Side-chain replacements in a minibinder against an NADH:quinone oxidoreductase

A phenylalanine on one of the target's helices was the landmark of this site, a hydrophobic patch bordered by charged side chains and loop backbone. The target was the FMN dependent NADH:quinone oxidoreductase of Gammaproteobacteria, and the binder was a 73-residue helical miniprotein. Every structure and effect on binding here came from computation, with nothing measured at the bench.

Target sequence: MKVLHISSSLFGENGNSSALAQHFLDSIKLAHPTADITVRDLAKQPVPHLDADTFKANITAAHERSEQQKQLAQLGDTLIEELLSTDVLVLSVPMYNFGIPSTLKAWIDQVARAGTTFKYTQNGPVGLVEGKKAYVLGARGGAYAGTPADTQTPFLKTFLGFIGITDVEFVFAEKLNMNADEAPNILAAAKHDIDQLLKA

Starting binder: SEFSDEIKREFRRKLRRVGKEMGISPRELERIMAVLFRDPFFVELFSRHRNESDDELDRFLEDLLAQVLLFSQ

Here is the predicted structure of the unmutated complex.
């Protein structure tokens, strides 16, 4: 079993969403000792914002790329290969400014690749990333789940579904800044929810 | 450029054929083509692919249209 963890916290290991992901990965190692776990930490290895030159390099066939275009396209091609080769995708996603981190959006912009992760047919778009299970592990200071203020859940469902990943589980630790005494209990409950998902 | 007008006409014709086969509406297809023809990069890219087999060229055009459509919504 191959697991890819995309870590989008600015604070690395010290973030609450990263703590949930660490619990998830530790539980995977215990249940599946032979699991191959890859972590892509977007704070340590940031993905540049997609610009016009990179977009053009990405759509140029690999054998037609200039040397500059090969360099521009290398990261996106690597990210796509990581995604295509995994069985389980884990996204640890803090809420920054009511949305997903800009570093995660930069990753998304690189992996949405025509002919590779999606295509268009006469019946509309079709996702090409099949046979994957995704877990979204979110940490939030306030309470947003189930309300219109939660912009992360519908965005991530739409994007993952567009590329063909429809088996998605969400775990949220919310209200973390509303009462300091409750934060450890909230985190423990989210970790327990992770345990329940991994037993199923 | 004047000496690439023949290549531009071929590109438009093939884009219209492939876009129709992909189910792209005529209105959306003309909007995408306007974007593609404002930047000489895309005509130049087509010219590099035009000597490929018909199947390879159609796949390139499909992927080009799909990618631009996604970024044009």
């Amino acid at each position: 079993m191959k697991v890819l963890h995309i870590s989008s916290s600015l604070f690395g290991e010290n973030g609450n969403s990263s703590a949930l992901a660490q619990h998830f990965l530790d539980s995977i190692k215990l249940a599946h000792p032979t699991a191959d776990i890859t972590v892509r930490d977007l704070a340590k290895q940031p993905v540049p914002h997609l610009d016009a030159d990179t977009f053009k390099a990405n759509i140029t066939a690999a054998h037609e790329r200039s040397e500059q275009q090969k360099q521009l396209a290398q990261l996106g091609d690597t990210l796509i290969e990581e995604l295509l080769s995994t069985d389980v995708l884990v996204l640890s996603v803090p809420m920054y400014n009511f949305g997903i981190p800009s570093t995660l959006k930069a990753w998304i912009d690189q992996v949405a690749r025509a002919g590779t992760t999606f295509k268009y047919t006469q019946n509309g778009p079709v996702g090409l990333v099949e046979g994957k299970k995704a877990y979204v592990l979110g940490a939030r200071g306030g309470a947003y789940a189930g309300t219109p203020a939660d912009t992360q859940t519908p965005f991530l469902k739409t994007f993952l579904g567009f590329i063909g990943i429809t088996d998605v589980e969400f775990v949220f630790a919310e209200k973390l800044n509303m009462n300091a005494d409750e934060a450890p209990n909230i985190l423990a409950a989210a970790k327990h929810d992770i345990d329940q998902l991994l037993k199923a | 450029s004047e000496f690439s007008d023949e290549i531009k006409r071929e590109f438009r014709r093939k884009l219209r054929r492939v876009g129709k086969e992909m189910g792209i509406s005529p209105r959306e297809l003309e909007r995408i083509m306007a974007v593609l023809f404002r930047d000489p990069f895309f005509v130049e890219l087509f010219s590099r692919h035009r000597n490929e087999s018909d199947d390879e060229l159609d796949r390139f055009l499909e992927d080009l249209l799909a990618q631009v459509l996604l970024f044009s919504q």

Each variant was built on the current lead, initially the starting binder, and compared with it.

1. The E21A+R48T+E52R mutant was predicted to bind as avidly as the current lead and was not kept. Binder Arg48 had hydrogen-bonded to the backbone of target Glu64, whereas Thr48 found no lasting partner. Arg52 turned a like-charge pairing with Glu64 into a salt bridge and hydrogen-bonded to target His63, so gain and loss may have cancelled. Position 21 only grazed target Gln122 either way.

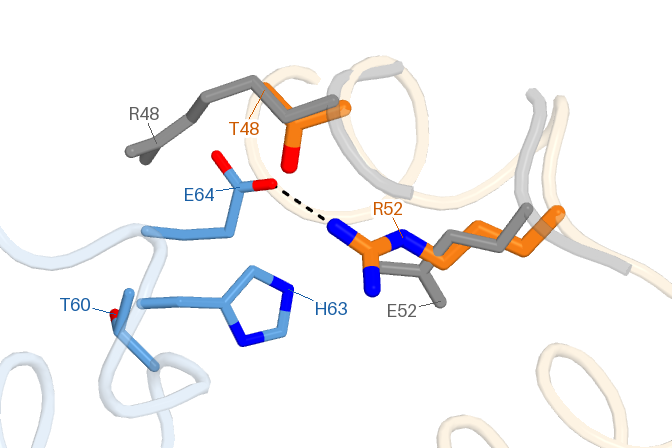
E52R and R48T are shown near target Thr60, His63 and Glu64, with old side chains gray, new ones orange and target residues blue. Only one of the repeated predictions is pictured each time, with dashes for its possible hydrogen bonds; some don't hold up in repeat predictions, and the text doesn't count them.

2. The M22Q+L69H variant bound more tightly in the model and became the current lead. Gln22 settled against target Tyr120, and the backbone hydrogen bond to target Gln122 passed from binder residue 22 to Glu21. His69 lay against Tyr120, as leucine had. Polar neighbours may suit a partly exposed tyrosine, but neither replacement was tested alone.

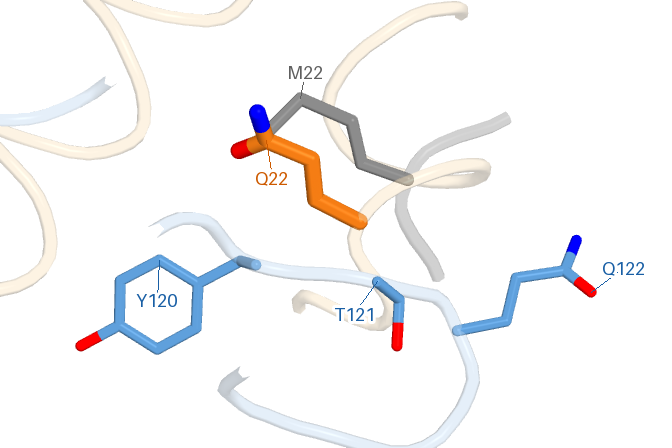
M22Q is shown with target Tyr120, Thr121 and Gln122.

3. With F41L+F71K, predicted affinity fell sharply, and the pair was dropped. Binder Phe41 had rested on target Lys56 and Ile59, and Phe71 on target Leu50 and Phe55. The variant could not be placed reliably, so its contacts were unknown, but a lysine charge beside those last hydrophobic residues was a plausible cost.

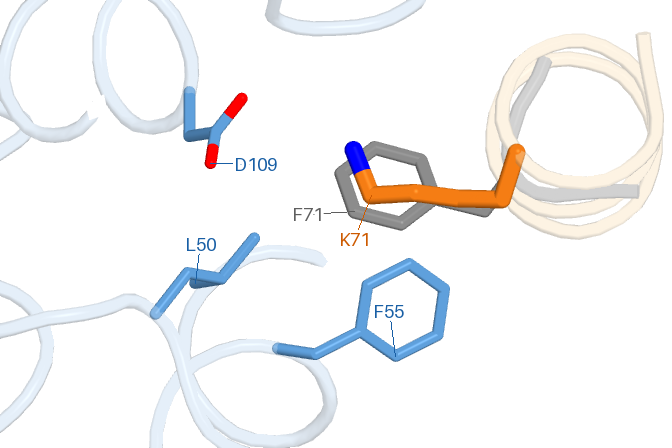
F71K is shown with target Leu50, Phe55 and Asp109.

4. The F41R+D63L+L70F mutant was expected to bind far less avidly and was discarded. No trustworthy complex emerged. Arg41 may have repelled target Lys56, and Phe70 may have crowded the spot where leucine fitted against target Phe118 and Phe162. Leu63 also changed the residue facing target Ala114, so the cause stayed open.

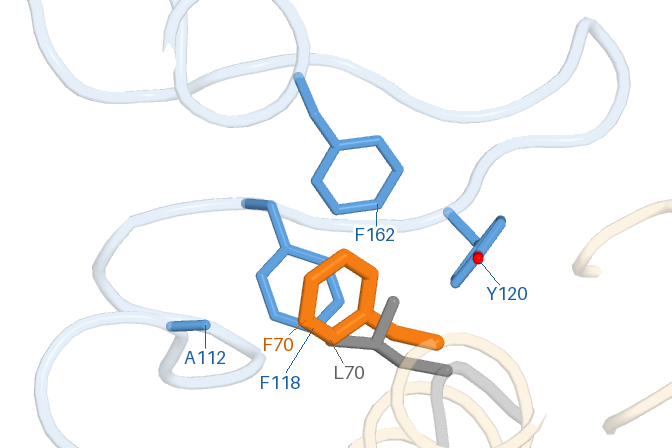
L70F is shown among target Ala112, Phe118, Tyr120 and Phe162.

5. The K20R+E21N variant was modelled as binding about equally tightly, leaving the current lead in place. Both positions lay in binder helix 1, where residue 20 merely brushed target Gln122 before and after. Asn21 lost the backbone hydrogen bond to Gln122, while binder Arg48 gained a salt bridge to target Glu64, perhaps in compensation.

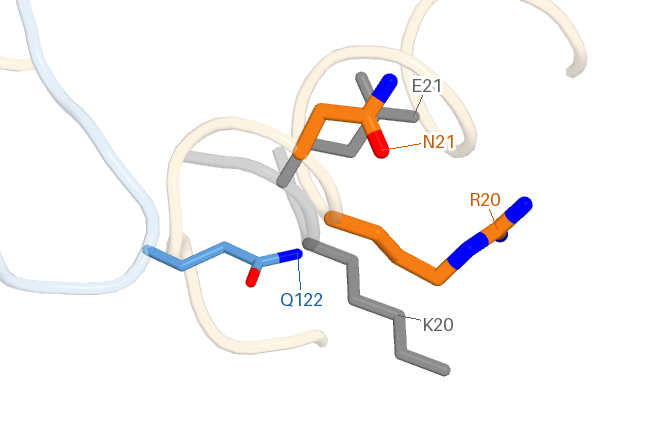
E21N and K20R are shown beside target Gln122.

6. When the binder carried E21N+Q67L, computed affinity dropped steeply, and the variant was set aside without a dependable structure. Gln67, in binder helix 4, had nestled against target Phe55, Ile59 and Ala114 while hydrogen-bonding to the backbone of Ala112 and Ala114. A leucine side chain cannot make such bonds. Since E21N had just been tolerated, Q67L was the likelier cause.

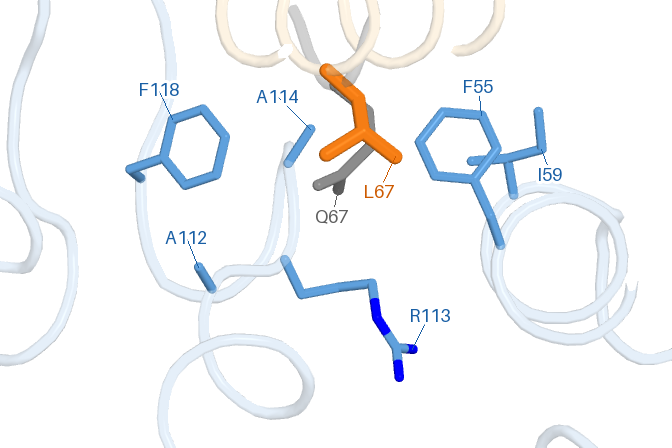
Q67L is shown with target Phe55, Ile59, Ala112 and Ala114.

7. The G23Y+F42E+L70M mutant was predicted to bind much less avidly and was not kept. Its placement was uncertain. Glu42 put a charge where phenylalanine had covered target Ile59, Tyr23 removed a flexible loop glycine near target Gln122, and Met70 replaced the branched leucine against target Phe118 and Phe162. Any of these could have hurt.

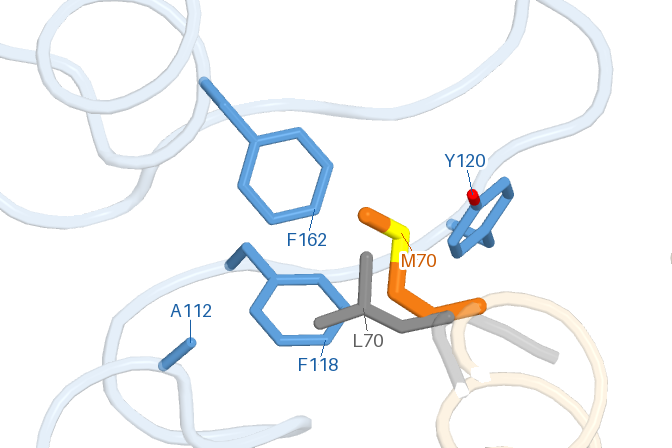
L70M is shown with target Ala112, Phe118, Tyr120 and Phe162.

8. The R13D+R31K+F71Y variant was computed to bind more tightly, and all three replacements were carried forward. Tyr71 preserved the ring's packing against target Leu50 and Phe55 and added hydrogen bonds to the side chain and backbone of target Asp109. Binder Arg48 also gained a salt bridge with target Glu64. Binder positions 13 and 31 had no persistent target contact, making the new hydroxyl the most plausible explanation, though it was not isolated.

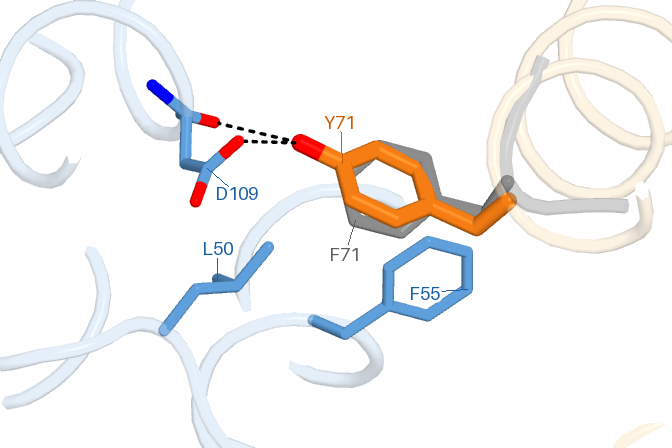
F71Y is shown beside target Leu50, Phe55 and Asp109.

9. With D63T+A66D+H69W, all in helix 4, expected affinity fell a long way, and the current lead stood. Binder Ala66 and His69 had both touched target Tyr120, and Asp63 had touched target Ala114. A carboxylate or a bulky indole may have fitted poorly beside the tyrosine, but there was no reliable structure to check.

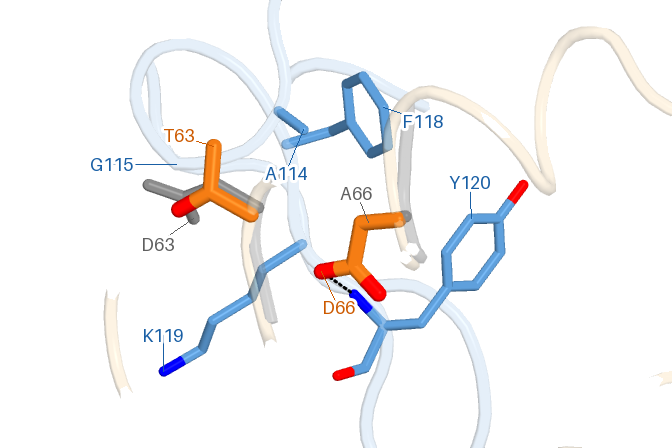
A66D and D63T are shown near target Ala114, Gly115, Phe118 and Tyr120.

10. The E21N+L45F+L70M mutant bound far less avidly in the prediction, lacked a convincing orientation and was dropped. Given the earlier tolerance of E21N, suspicion fell on the leucine replacements. Phe45 may have been too large against target Ile59, or Met70 a poorer shape for target Phe118 and Phe162.

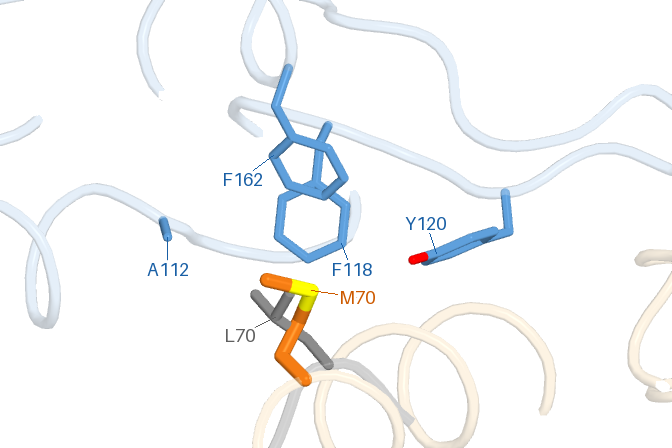
L70M is shown among target Ala112, Phe118, Tyr120 and Phe162.

11. The E21D+D39Y+Q67H variant was predicted to bind much less tightly and was rejected, its bound geometry unresolved. Tyr39 removed the charge behind the binder's salt bridge to target Lys56. His67, although polar, probably could not reproduce glutamine's reach to the backbone of target Ala112 and Ala114. Asp21 seemed less suspect, since that position had bonded through its backbone.

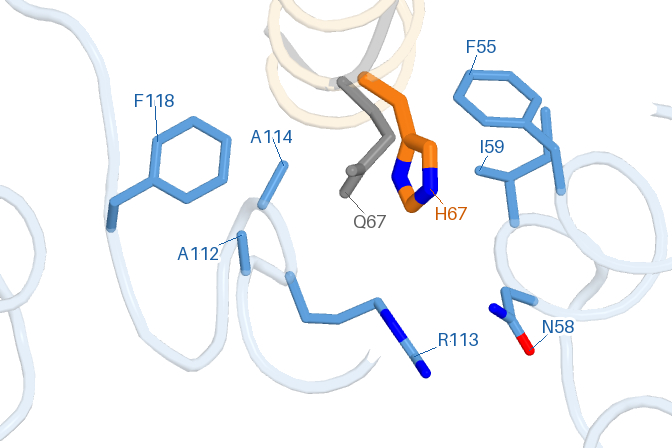
Q67H is shown with the variant overlaid on the earlier design's pose, near target Phe55, Ile59, Ala112 and Ala114.

12. Once the binder carried G23S+H49N+Y71H, modelled affinity fell, and the set was not adopted. His71 still touched target Phe55 but lost target Leu50 and the hydrogen bonds to Asp109, and binder Arg48 lost its salt bridge. Ser23 gained a hydrogen bond to the backbone of target Gln122, and Asn49 bonded to target Glu64. These peripheral gains apparently could not cover the losses.

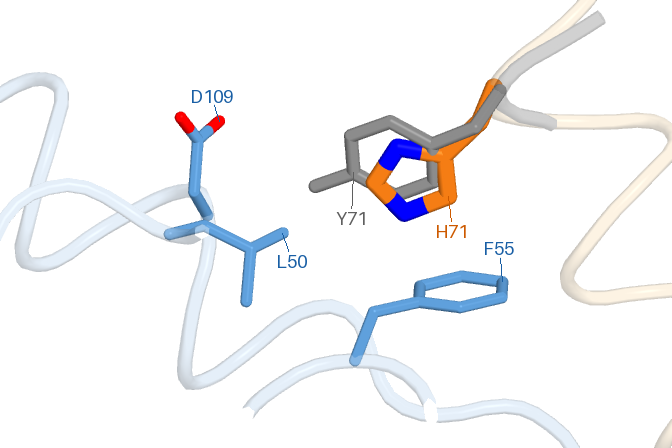
Y71H is shown with target Leu50, Phe55 and Asp109.

13. The E28Q+A34R+D63K mutant was expected to bind more avidly and became the current lead. Lys63 extended the packing from target Ala114 to Gly115, while positions 28 and 34 in binder helix 2 stayed off the interface. Binder Arg48 gained a hydrogen bond to the backbone of target Glu64, and binder Gln73 bonded to target Tyr120. Binder Glu52 no longer sat close to Glu64, though Tyr71 lost its bond to the backbone of target Asp109. Lysine's reach or the more positive overall charge may have helped.

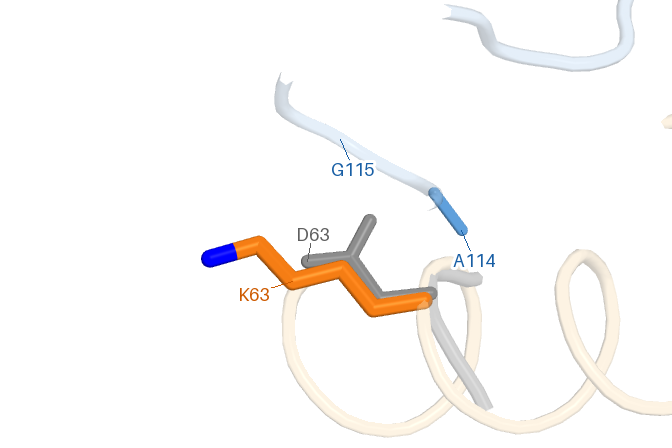
D63K is shown beside target Ala114 and Gly115.

14. The E21Q+L45I variant was computed to bind about as tightly as the current lead and was not retained. Gln21 kept the backbone hydrogen bond to target Gln122. Ile45 only skimmed target Ile59 and Thr60, and the newly gained hydrogen bonds of binder Arg48 and Gln73 disappeared. The contacts did not explain why these losses cost so little.

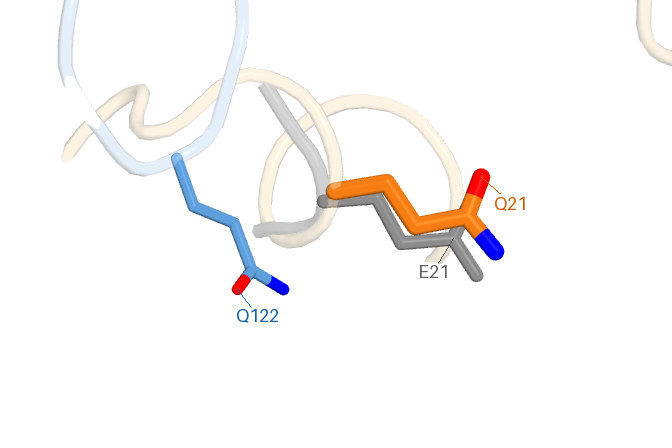
E21Q is shown next to target Gln122.

15. With F41W+A66W+L70M, predicted affinity plunged, and the variant was discarded with no credible binding mode. Tryptophan added bulk against target Lys56 and Ile59, and much more where little Ala66 had met target Tyr120, so crowding was a reasonable guess. L70M again accompanied a large loss, but was never tried alone.

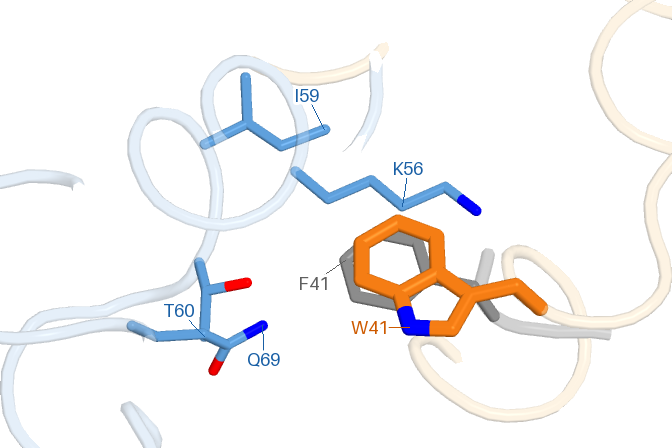
F41W is shown with target Lys56, Ile59, Thr60 and Gln69.

16. The Q22N+F41E+Q67F mutant was modelled as binding far less avidly and was dropped. It could not be positioned with confidence. Asn22 shortened a side chain that had reached target Tyr120, and Glu41 removed a ring from target Lys56 and Ile59. Phe67 had no side-chain hydrogen bonds to offer target Ala112 and Ala114, consistent with the earlier losses when that glutamine was replaced.

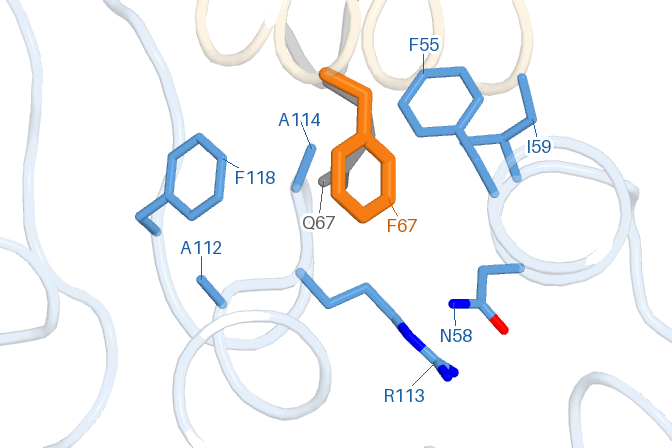
Q67F is shown among target Phe55, Ile59, Ala112 and Ala114.

17. The F41D+Y71F variant was predicted to bind less tightly, and the current lead stayed. Phe71 kept target Leu50 and Phe55 but lost Asp109, supporting a role for the hydroxyl. Asp41 formed a salt bridge with target Lys56, yet gave up Ile59 and sat near the like charge of target Asp53. Binder Phe42 shifted from target Ile59 to Phe55 and Lys56, and binder Lys63 and Gln73 lost their recent gains. The complex survived without Phe41, so its replacement alone need not explain the earlier collapses.

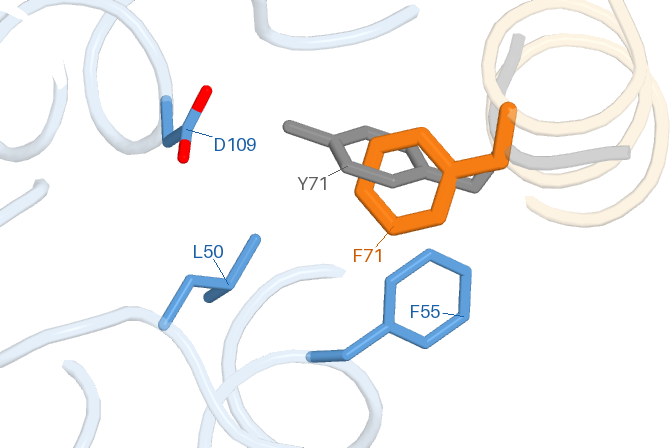
Y71F is shown with target Leu50, Phe55 and Asp109.

The best design was variant 13, carrying R13D+M22Q+E28Q+R31K+A34R+D63K+L69H+F71Y, with far better predicted binding than the start.

Final binder: SEFSDEIKREFRDKLRRVGKEQGISPRQLEKIMRVLFRDPFFVELFSRHRNESDDELDRFLEKLLAQVHLYSQ

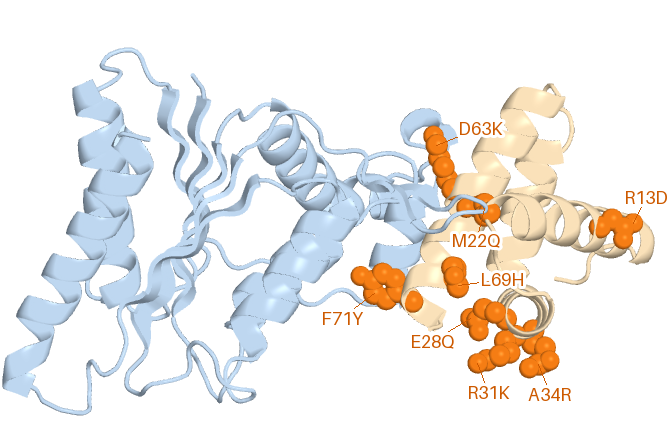
The whole final complex is shown with the target pale blue, the binder pale orange and side chains that differ from the start as orange spheres.

The predictions favored a binder anchored by helix 4. That meant glutamine at 67 to bond with the target's loop backbone, leucine at 70 against target Phe118 and Phe162, and tyrosine at 71 to cover target Leu50 and Phe55 while bonding to Asp109. Around target Tyr120 they favored a small Ala66 with polar Gln22 and His69, and beside target Ala114 a long Lys63. In binder helix 3, hydrophobic residues at 41, 42 and 45 covered target Ile59, flanked by binder Asp39 and Arg48 pairing with target Lys56 and Glu64. Binder position 21 was comparatively forgiving.

Because replacements came in groups, the things to avoid remained inferences: replacing Gln67 or Leu70, removing the hydroxyl of Tyr71, putting charges on the hydrophobic patch, and forcing larger rings into positions that were already packed.